Q: How does a small protein grip a surface where greasy side chains, charges and exposed loop backbone lie side by side? The target here is a tripartite tricarboxylate transporter family receptor, and the design is a 67-residue minibinder.

The target sequence: MFKQTALALALLMPLAATAAYPDKPVKIIVSNPPGGPVDVMLRVLASKLGAAWGQPVVVENKPGASGIISTGALVKSAPDGYTLGMVVASSVTIVPFAVDSLPFDPQKDLQPISLVARTPFIFIVPKDSPLKTWEDFVRESQSRNLSVGSFSIGTAFHLVWEQTARRAGIKALYVPSSSSGKTQNDLIGGQLDVGLDAPSSSKGLIDSGRLRALAITSPERFGGLPGTPTLEESGLKGYAPQPWIGLMAPAGTPRDRVALIQKSVSDILKEPAMKAQMETLGMIPIGSSPEELAATIEADRADMGPLIKELGIKLQ

The starting binder: LKFTKEELEEEIRLLQAEIARADGFENLWDILEVILEFAEETDDPKKLERYEEAYLRVRDYFRRKNQ

The two are predicted to dock like this:
């Protein structure tokens, strides 16, 4: 009788019901510097999560070493849902193959939450280029020494190019560049035949008729560039190579907390204002399940690992 | 495990000093800092062995490329 009464009184105590997650500030680590498109998107997302949770969500930028500094900080964090990481695809799909000295394994030491966004690329040429279509590019690459320019060796831009060139049968020289602006200037100046760039970066030059987009890597046309066919429309069936940005936690984070975070992110990414802002940043909002992000990582690693080894890429 | 924890930490710092005198190896310096932070936070011999292996890979790469 007393044991049952004591248990009933303990079950009536509201203190167990007050342990709701989150009950204190949440931190999101990101490898990108302040002010860039990933940082801008993340700070809007963090503000909306903060409003939804009634707790501050703060962004901490930890740039350096191809994302190794930020990923290492995330791996070392408590697996309690109060430290999260916004991870660019390359940090978990390229870096582990291009750096053989990591003191952690992102595949074992991190837990997926959600694929937040895709970031498609466009193939661009100068307006006066003889390359009018993707098919012109493929054909001319067989008989001319064409050049393709984008960011540094071992970036997502470079590896998407290498994969695309293999699938399309394109032969061209890859020319690393320091910025989208340099790529655009080299195209216009005639030093570069084809460029690979983000839609948001080149849209102004495409709209003004200085550049032409031959194809986009998204599975569907991008609303800001409705005249630009996809690679699938251009004959590459089932091929839509897009980098992504994903939310992750340290391995061992409680599943109910992962589920809450994922649901909150997915709901925010469905808001029309959030979608519009992300599209201005060149991003396609997703808000995937944890399992969909895990499958995306696995598939990308299976593609990137052999390619990185074949090319001998080292980012160290 | 060739090194004690303290020896591993000292070896990492010595290699960082050597790398800092060379141009173009800033990423290796940063990778060593991450390895050092991981090593400092544990006494687990299996983890320390993993971190020693990572240190040795950085050292061997640097010495090959800095010749």
């Amino acid at each position: 009788m007393f044991k049952q009464t004591a248990l009933a009184l303990a079950l009536l105590m509201p203190l167990a019901a007050t342990a709701a997650y989150p009950d204190k500030p949440v931190k999101i680590i990101v490898s990108n510097p302040p002010g860039g498109p990933v940082d801008v998107m993340l700070r809007v997302l963090a503000s909306k999560l903060g409003a939804a949770w009634g707790q501050p969500v703060v962004v901490e930028n930890k740039p350096g070493a191809s994302g190794i500094i930020s990923t290492g900080a995330l791996v070392k964090s408590a697996p309690d849902g109060y430290t999260l990481g916004m991870v660019v695809a390359s940090s978990v799909t390229i870096v582990p193959f291009a750096v053989d000295s990591l003191p952690f394994d992102p595949q074992k030491d991190l837990q997926p939450i959600s694929l937040v966004a895709r970031t498609p690329f466009i193939f661009i040429v100068p307006k006066d280029s003889p390359l009018k279509t993707w098919e012109d590019f493929v054909r001319e690459s067989q008989s001319r020494n064409l050049s393709v320019g984008s960011f540094s060796i071992g970036t997502a831009f470079h590896l998407v190019w290498e994969q695309t060139a293999r699938r399309a049968g394109i032969k061209a020289l890859y020319v690393p560049s320091s910025s989208s602006g340099k790529t655009q200037n080299d195209l216009i100046g005639g030093q570069l035949d084809v460029g690979l760039d983000a839609p948001s970066s080149s849209k102004g030059l495409i709209d003004s008729g200085r550049l032409r987009a031959l194809a986009i890597t998204s599975p569907e046309r991008f609303g800001g560039l409705p005249g630009t066919p996809t690679l699938e429309e251009s004959g590459l069936k089932g091929y839509a190579p897009q980098p992504w940005i994903g939310l992750m936690a340290p391995a061992g984070t409680p599943r109910d907390r992962v589920a809450l975070i994922q649901k909150s992110v997915s709901d925010i990414l469905k808001e029309p204002a959030m979608k519009a802002q992300m599209e201005t940043l060149g991003m396609i909002p997703i808000g995937s399940s944890p399992e969909e992000l895990a499958a995306t990582i696995e598939a990308d690693r299976a593609d990137m690992g052999p390619l990185i080894k074949e090319l001998g890429i080292k980012l160290q | 495990l060739k090194f004690t924890k303290e020896e591993l930490e000292e070896e990492i710092r010595l290699l960082q000093a050597e790398i800092a005198r060379a141009d173009g190896f800033e990423n290796l310096w940063d990778i060593l800092e991450v390895i050092l932070e991981f090593a400092e936070e544990t006494d687990d011999p299996k983890k320390l062995e993993r971190y020693e292996e990572a240190y040795l890979r950085v050292r061997d790469y640097f010495r090959r490329k800095n010749q």

A: It has to cover nonpolar surface while leaving polar groups a partner or access to water. The binder presents its second and third helices to this site. All structures and binding changes here are computed predictions, unconfirmed by measurement. Each candidate makes one or two swaps in the reference, the best binder so far, and is compared with it.

Q: Ala54, in helix 3, rests against the target's Ser101. How does Ala54 to His affect the favourability of binding?

A: It goes down sharply in the prediction, so Ala54 stays. No reliable bound arrangement emerges, leaving no contacts to interpret. The ring may be too bulky so near the target's loop.

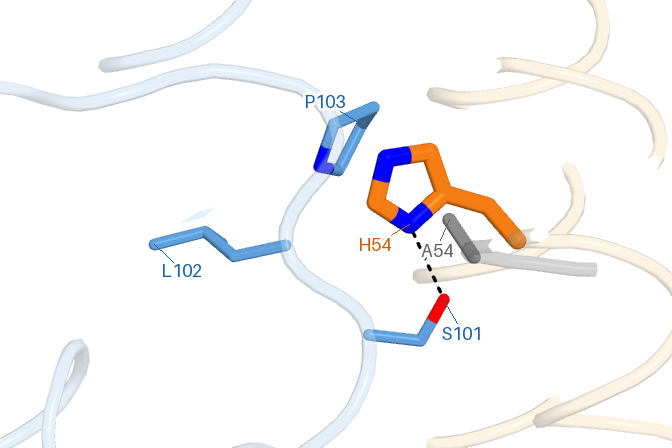
Ala54 to His beside target Ser101, Leu102 and Pro103, with the old side chain gray, the new one orange and target residues blue. Each close-up shows one of several predicted models, with close polar atoms joined by dashes; the text follows the consensus of the predictions, so the two can differ.

Q: In helix 2, Glu37 forms a salt bridge with target Lys76, while Phe38 covers target Gly72, Val75, Lys76, Pro103 and Phe104. What do Glu37 to Asp and Phe38 to Tyr do to affinity?

A: They lower predicted affinity greatly, and neither is kept. The binder's placement becomes uncertain. A shorter acid might miss the lysine, or tyrosine's hydroxyl might be buried without a partner.

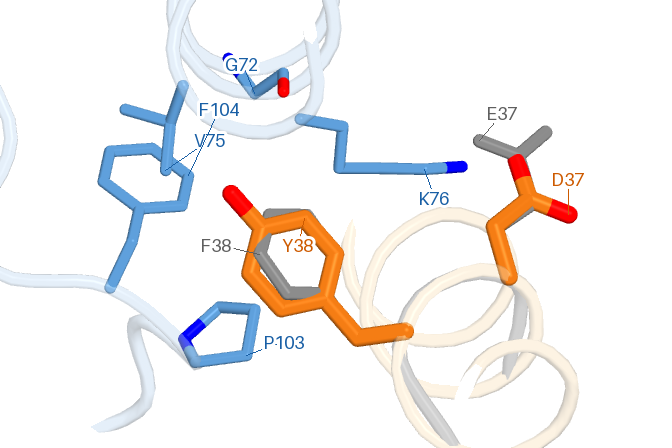
Glu37 to Asp and Phe38 to Tyr, overlaid on the reference's pose near target Val75, Lys76 and Phe104.

Q: Val58, in helix 3, only grazes target Ser101. Is Val58 to Ser an upgrade or a downgrade?

A: A predicted upgrade, and this becomes the reference. Ser58 hydrogen-bonds to target Ser101, probably supplying a polar partner that valine cannot.

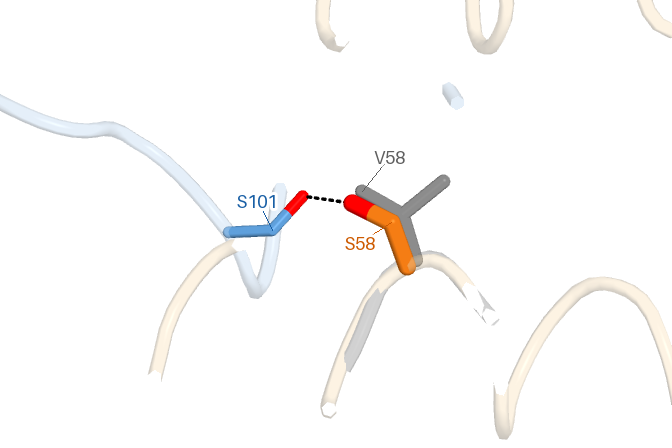
Val58 to Ser beside target Ser101.

Q: Starting from that hydrogen bond, does Ser58 to His improve binding?

A: No, it is modelled as roughly neutral, so serine stays. His58 bonds to the backbone of target Ser101, while binder Ala54 loses contact with that residue. One hydrogen bond seems to stand in for another.

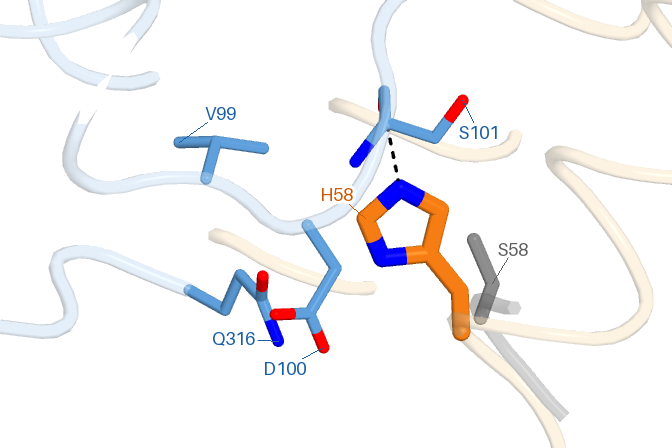
Ser58 to His near target Asp100, Ser101 and Gln316.

Q: Consider Asp30 to Phe with Val34 to Ile, in helix 2. Asp30 touches target Ile69, and Val34 meets target Ile68, Ile69 and Pro103. Does the pair raise, lower or preserve binding?

A: It lowers predicted binding and is dropped. Both new residues keep the same partners. Binder Ile31 gains contact with target Ser101, and binder Glu41 loses its packing against target Lys76. The extra bulk may shift the helix without improving its fit.

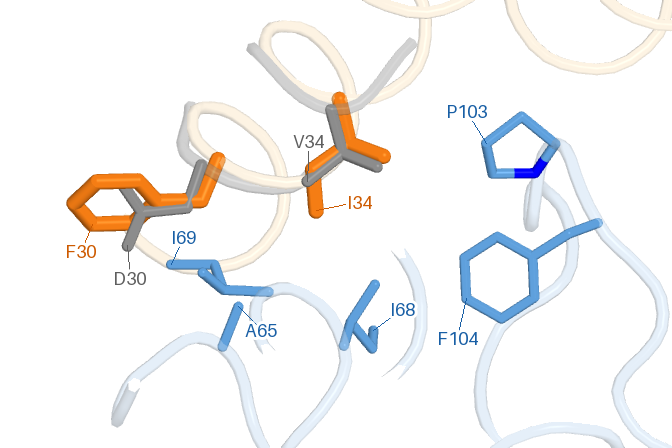
Asp30 to Phe and Val34 to Ile near target Ile68, Ile69 and Pro103.

Q: Leu1 sits in a loop with no lasting target contact, and Ser58 bonds to target Ser101. Is Leu1 to Met with Ser58 to Val a gain or a loss?

A: A computed loss, so the reference stands. Met1 finds no steady partner, and Val58 merely brushes target Ser101. The missing hydrogen bond is the likely cause, consistent with the earlier valine-to-serine swap.

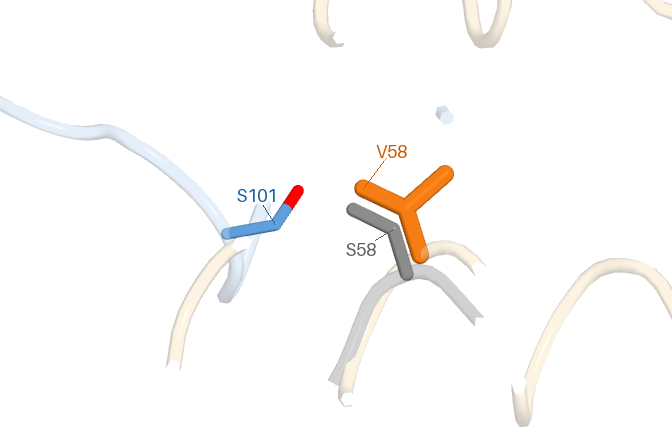
Ser58 to Val beside target Ser101.

Q: Ile35, in helix 2, lies against target Pro103, and Phe38 covers the patch around target Val75 and Phe104. How does binding respond to Ile35 to Met with Phe38 to Asn?

A: Its predicted favourability falls steeply, and both swaps are discarded. Met35 still meets target Pro103, but Asn38 retains only target Lys76. A small amide probably leaves the nonpolar patch uncovered, and a new salt bridge from binder Arg50 to target Asp109 does not compensate.

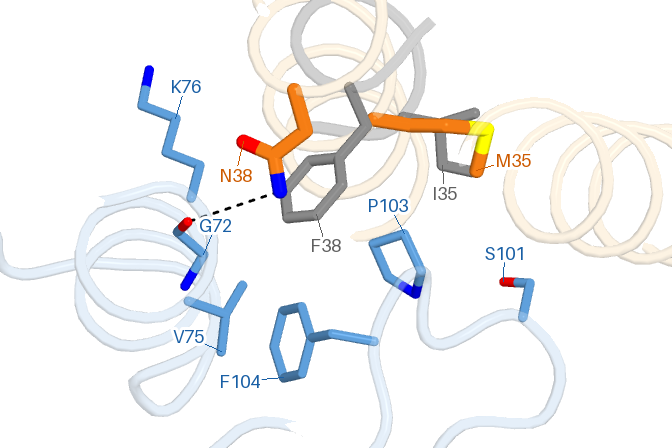
Ile35 to Met and Phe38 to Asn near target Val75, Lys76, Pro103 and Phe104.

Q: Also in helix 2, Ile31 contacts target Ile68 and Gln316, while Glu41 lies along target Lys76 and pairs with its charge. What do Ile31 to Phe and Glu41 to Leu do to affinity?

A: They are expected to lower it greatly, so the reference is unchanged. No dependable complex emerges. Crowding by the ring and removal of the charge are both plausible causes.

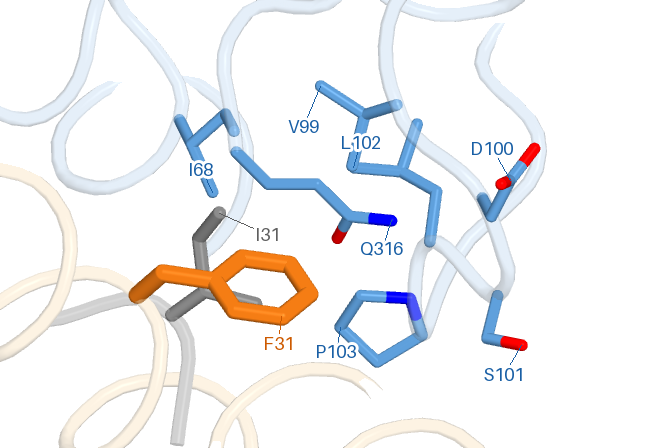
Ile31 to Phe near target Ile68, Ser101 and Gln316.

Q: In helix 3, Ala54 touches target Ser101, and Arg57 now only skims target Asp100 and Ser101. Is Ala54 to Ser with Arg57 to Lys an upgrade or a downgrade?

A: An upgrade in the prediction, and both carry forward. Ser54 hydrogen-bonds to the backbone of target Ser101 and nestles against that residue and target Pro103. Lys57 settles against target Asp100 and Ser101. A small hydroxyl seems suited to the exposed backbone, though either swap could account for the gain.

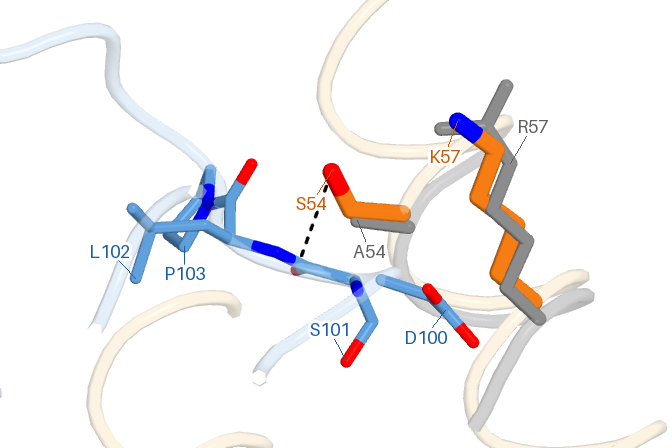
Ala54 to Ser and Arg57 to Lys beside target Asp100, Ser101 and Pro103.

Q: Ile35 still meets target Pro103, and Phe38 now touches target Gly72, Val75, Lys76 and Phe104. Does Ile35 to Thr with Phe38 to Met improve binding?

A: Yes, predicted binding improves, making this the reference. Thr35 keeps target Pro103, while Met38 trades target Lys76 for Pro103 and holds the rest. Binder Ser54 loses its packing against target Ser101. Flexible methionine may follow the nonpolar patch more closely, but its effect cannot be separated from threonine's.

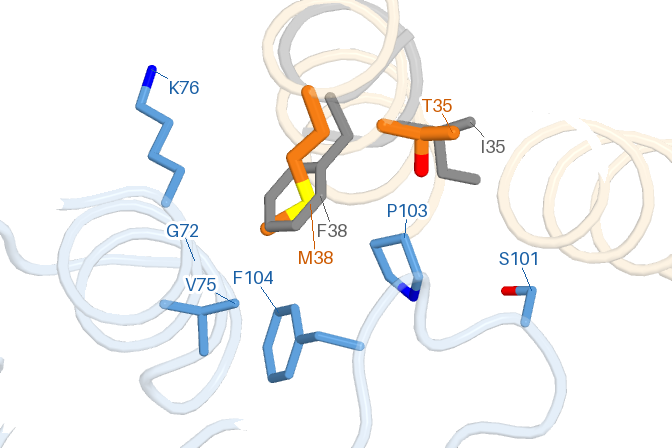
Ile35 to Thr and Phe38 to Met near target Gly72, Val75, Pro103 and Phe104.

Q: Leu28, in helix 2, leans on target Gln316, and Tyr51, in helix 3, on target Pro103. Do Leu28 to Val and Tyr51 to His raise, lower or preserve binding?

A: They lower modelled binding substantially and are dropped. Both smaller residues scarcely reach their partners, which probably explains the loss. Binder Met38 also loses target Gly72, although binder Ile31 gains target Ser101 and binder Val34 gains target Pro103.

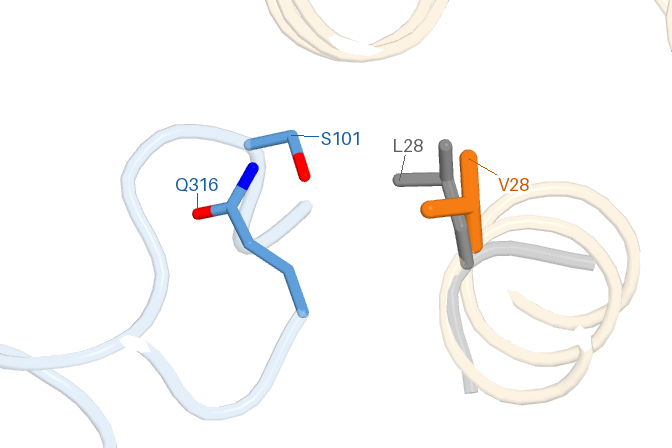
Leu28 to Val near target Ser101 and Gln316.

Q: Neither Glu33 in helix 2 nor Tyr55 in helix 3 consistently touches the target. Is Glu33 to Asp with Tyr55 to Leu a gain or a loss?

A: Seemingly neither; the prediction is a wash, and the reference stays. The replacements make no steady target contacts either, which is probably why.

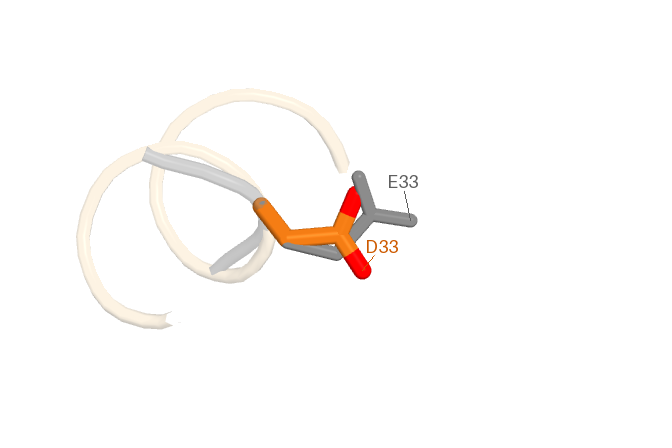
Glu33 to Asp, with no target residue close enough to draw.

Q: The loop residues Leu1 and Asp23 also lack lasting target contacts. How do Leu1 to Met and Asp23 to Glu affect the favourability of binding?

A: It is computed to be essentially unaffected, and neither is adopted. Both swaps conserve the chemistry, and neither engages the target.

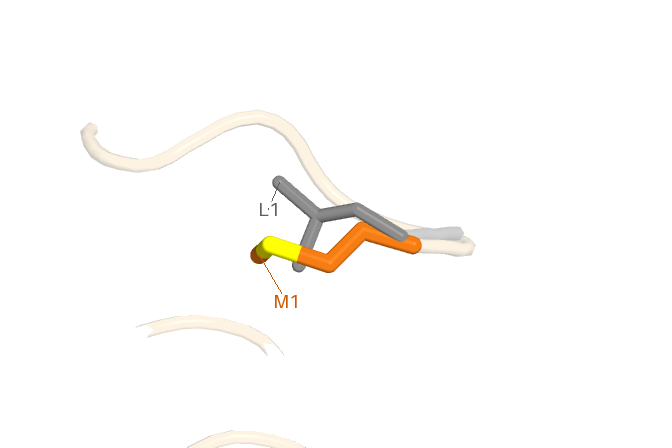
Leu1 to Met, with no target residue near enough to show.

Q: Met38 covers target Gly72, Val75, Pro103 and Phe104. What does Met38 to Glu do to affinity?

A: It lowers predicted affinity sharply, so methionine stays. Glu38 only grazes those residues and target Lys76, although binder Val34 picks up target Pro103 and Phe104. Taking a carboxylate out of water onto this greasy patch is probably too costly, even with a lysine nearby.

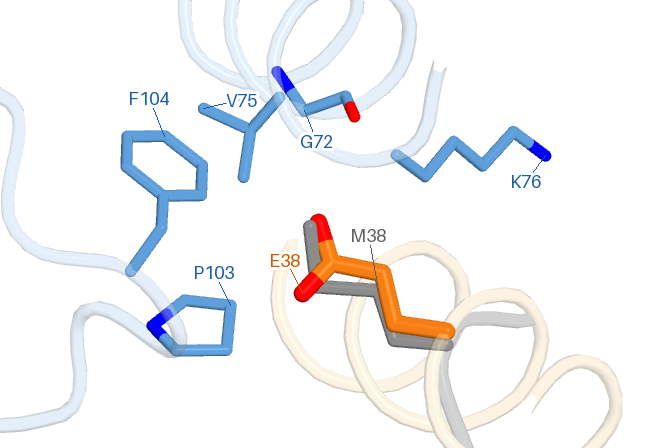
Met38 to Glu near target Gly72, Val75, Lys76, Pro103 and Phe104.

Q: Which design comes out best overall?

A: The one carrying Ile35 to Thr, Phe38 to Met, Ala54 to Ser, Arg57 to Lys and Val58 to Ser. It is predicted to bind far better than the start, with a confidently modelled interface.

Its sequence: LKFTKEELEEEIRLLQAEIARADGFENLWDILEVTLEMAEETDDPKKLERYEESYLKSRDYFRRKNQ

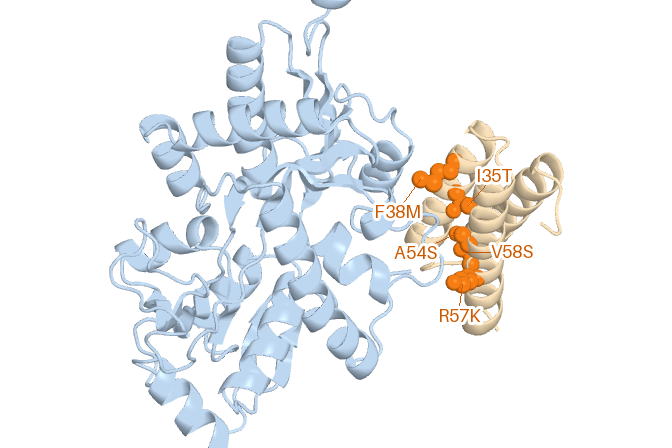
The final complex, with the target pale blue, the binder pale orange and the changed side chains as orange spheres.

Q: What does this target want from a binder?

A: The predictions favour a sizeable nonpolar side chain at binder position 38, over target Gly72, Val75, Pro103 and Phe104. Methionine paired with Thr35 does best. Glutamate fares badly there, as do the pairs containing asparagine or tyrosine.

Facing target Ser101, they favour hydrogen-bonding residues: serine or histidine over valine at 58, and serine at 54 together with Lys57. Histidine at 54 is strongly disfavoured.

Around these, the best model keeps binder Leu28 on target Gln316, binder Ile31 and Val34 on target Ile68, and binder Tyr51 on target Pro103. Binder Asn27 bonds to the backbone of target Leu315, binder Glu37 and Glu41 pair with target Lys76, and binder Arg50 pairs with target Asp109. On the evidence of paired swaps only, the predictions discourage shrinking 28 and 51, enlarging 30, 31 and 34, and shortening or removing the acids that face target Lys76.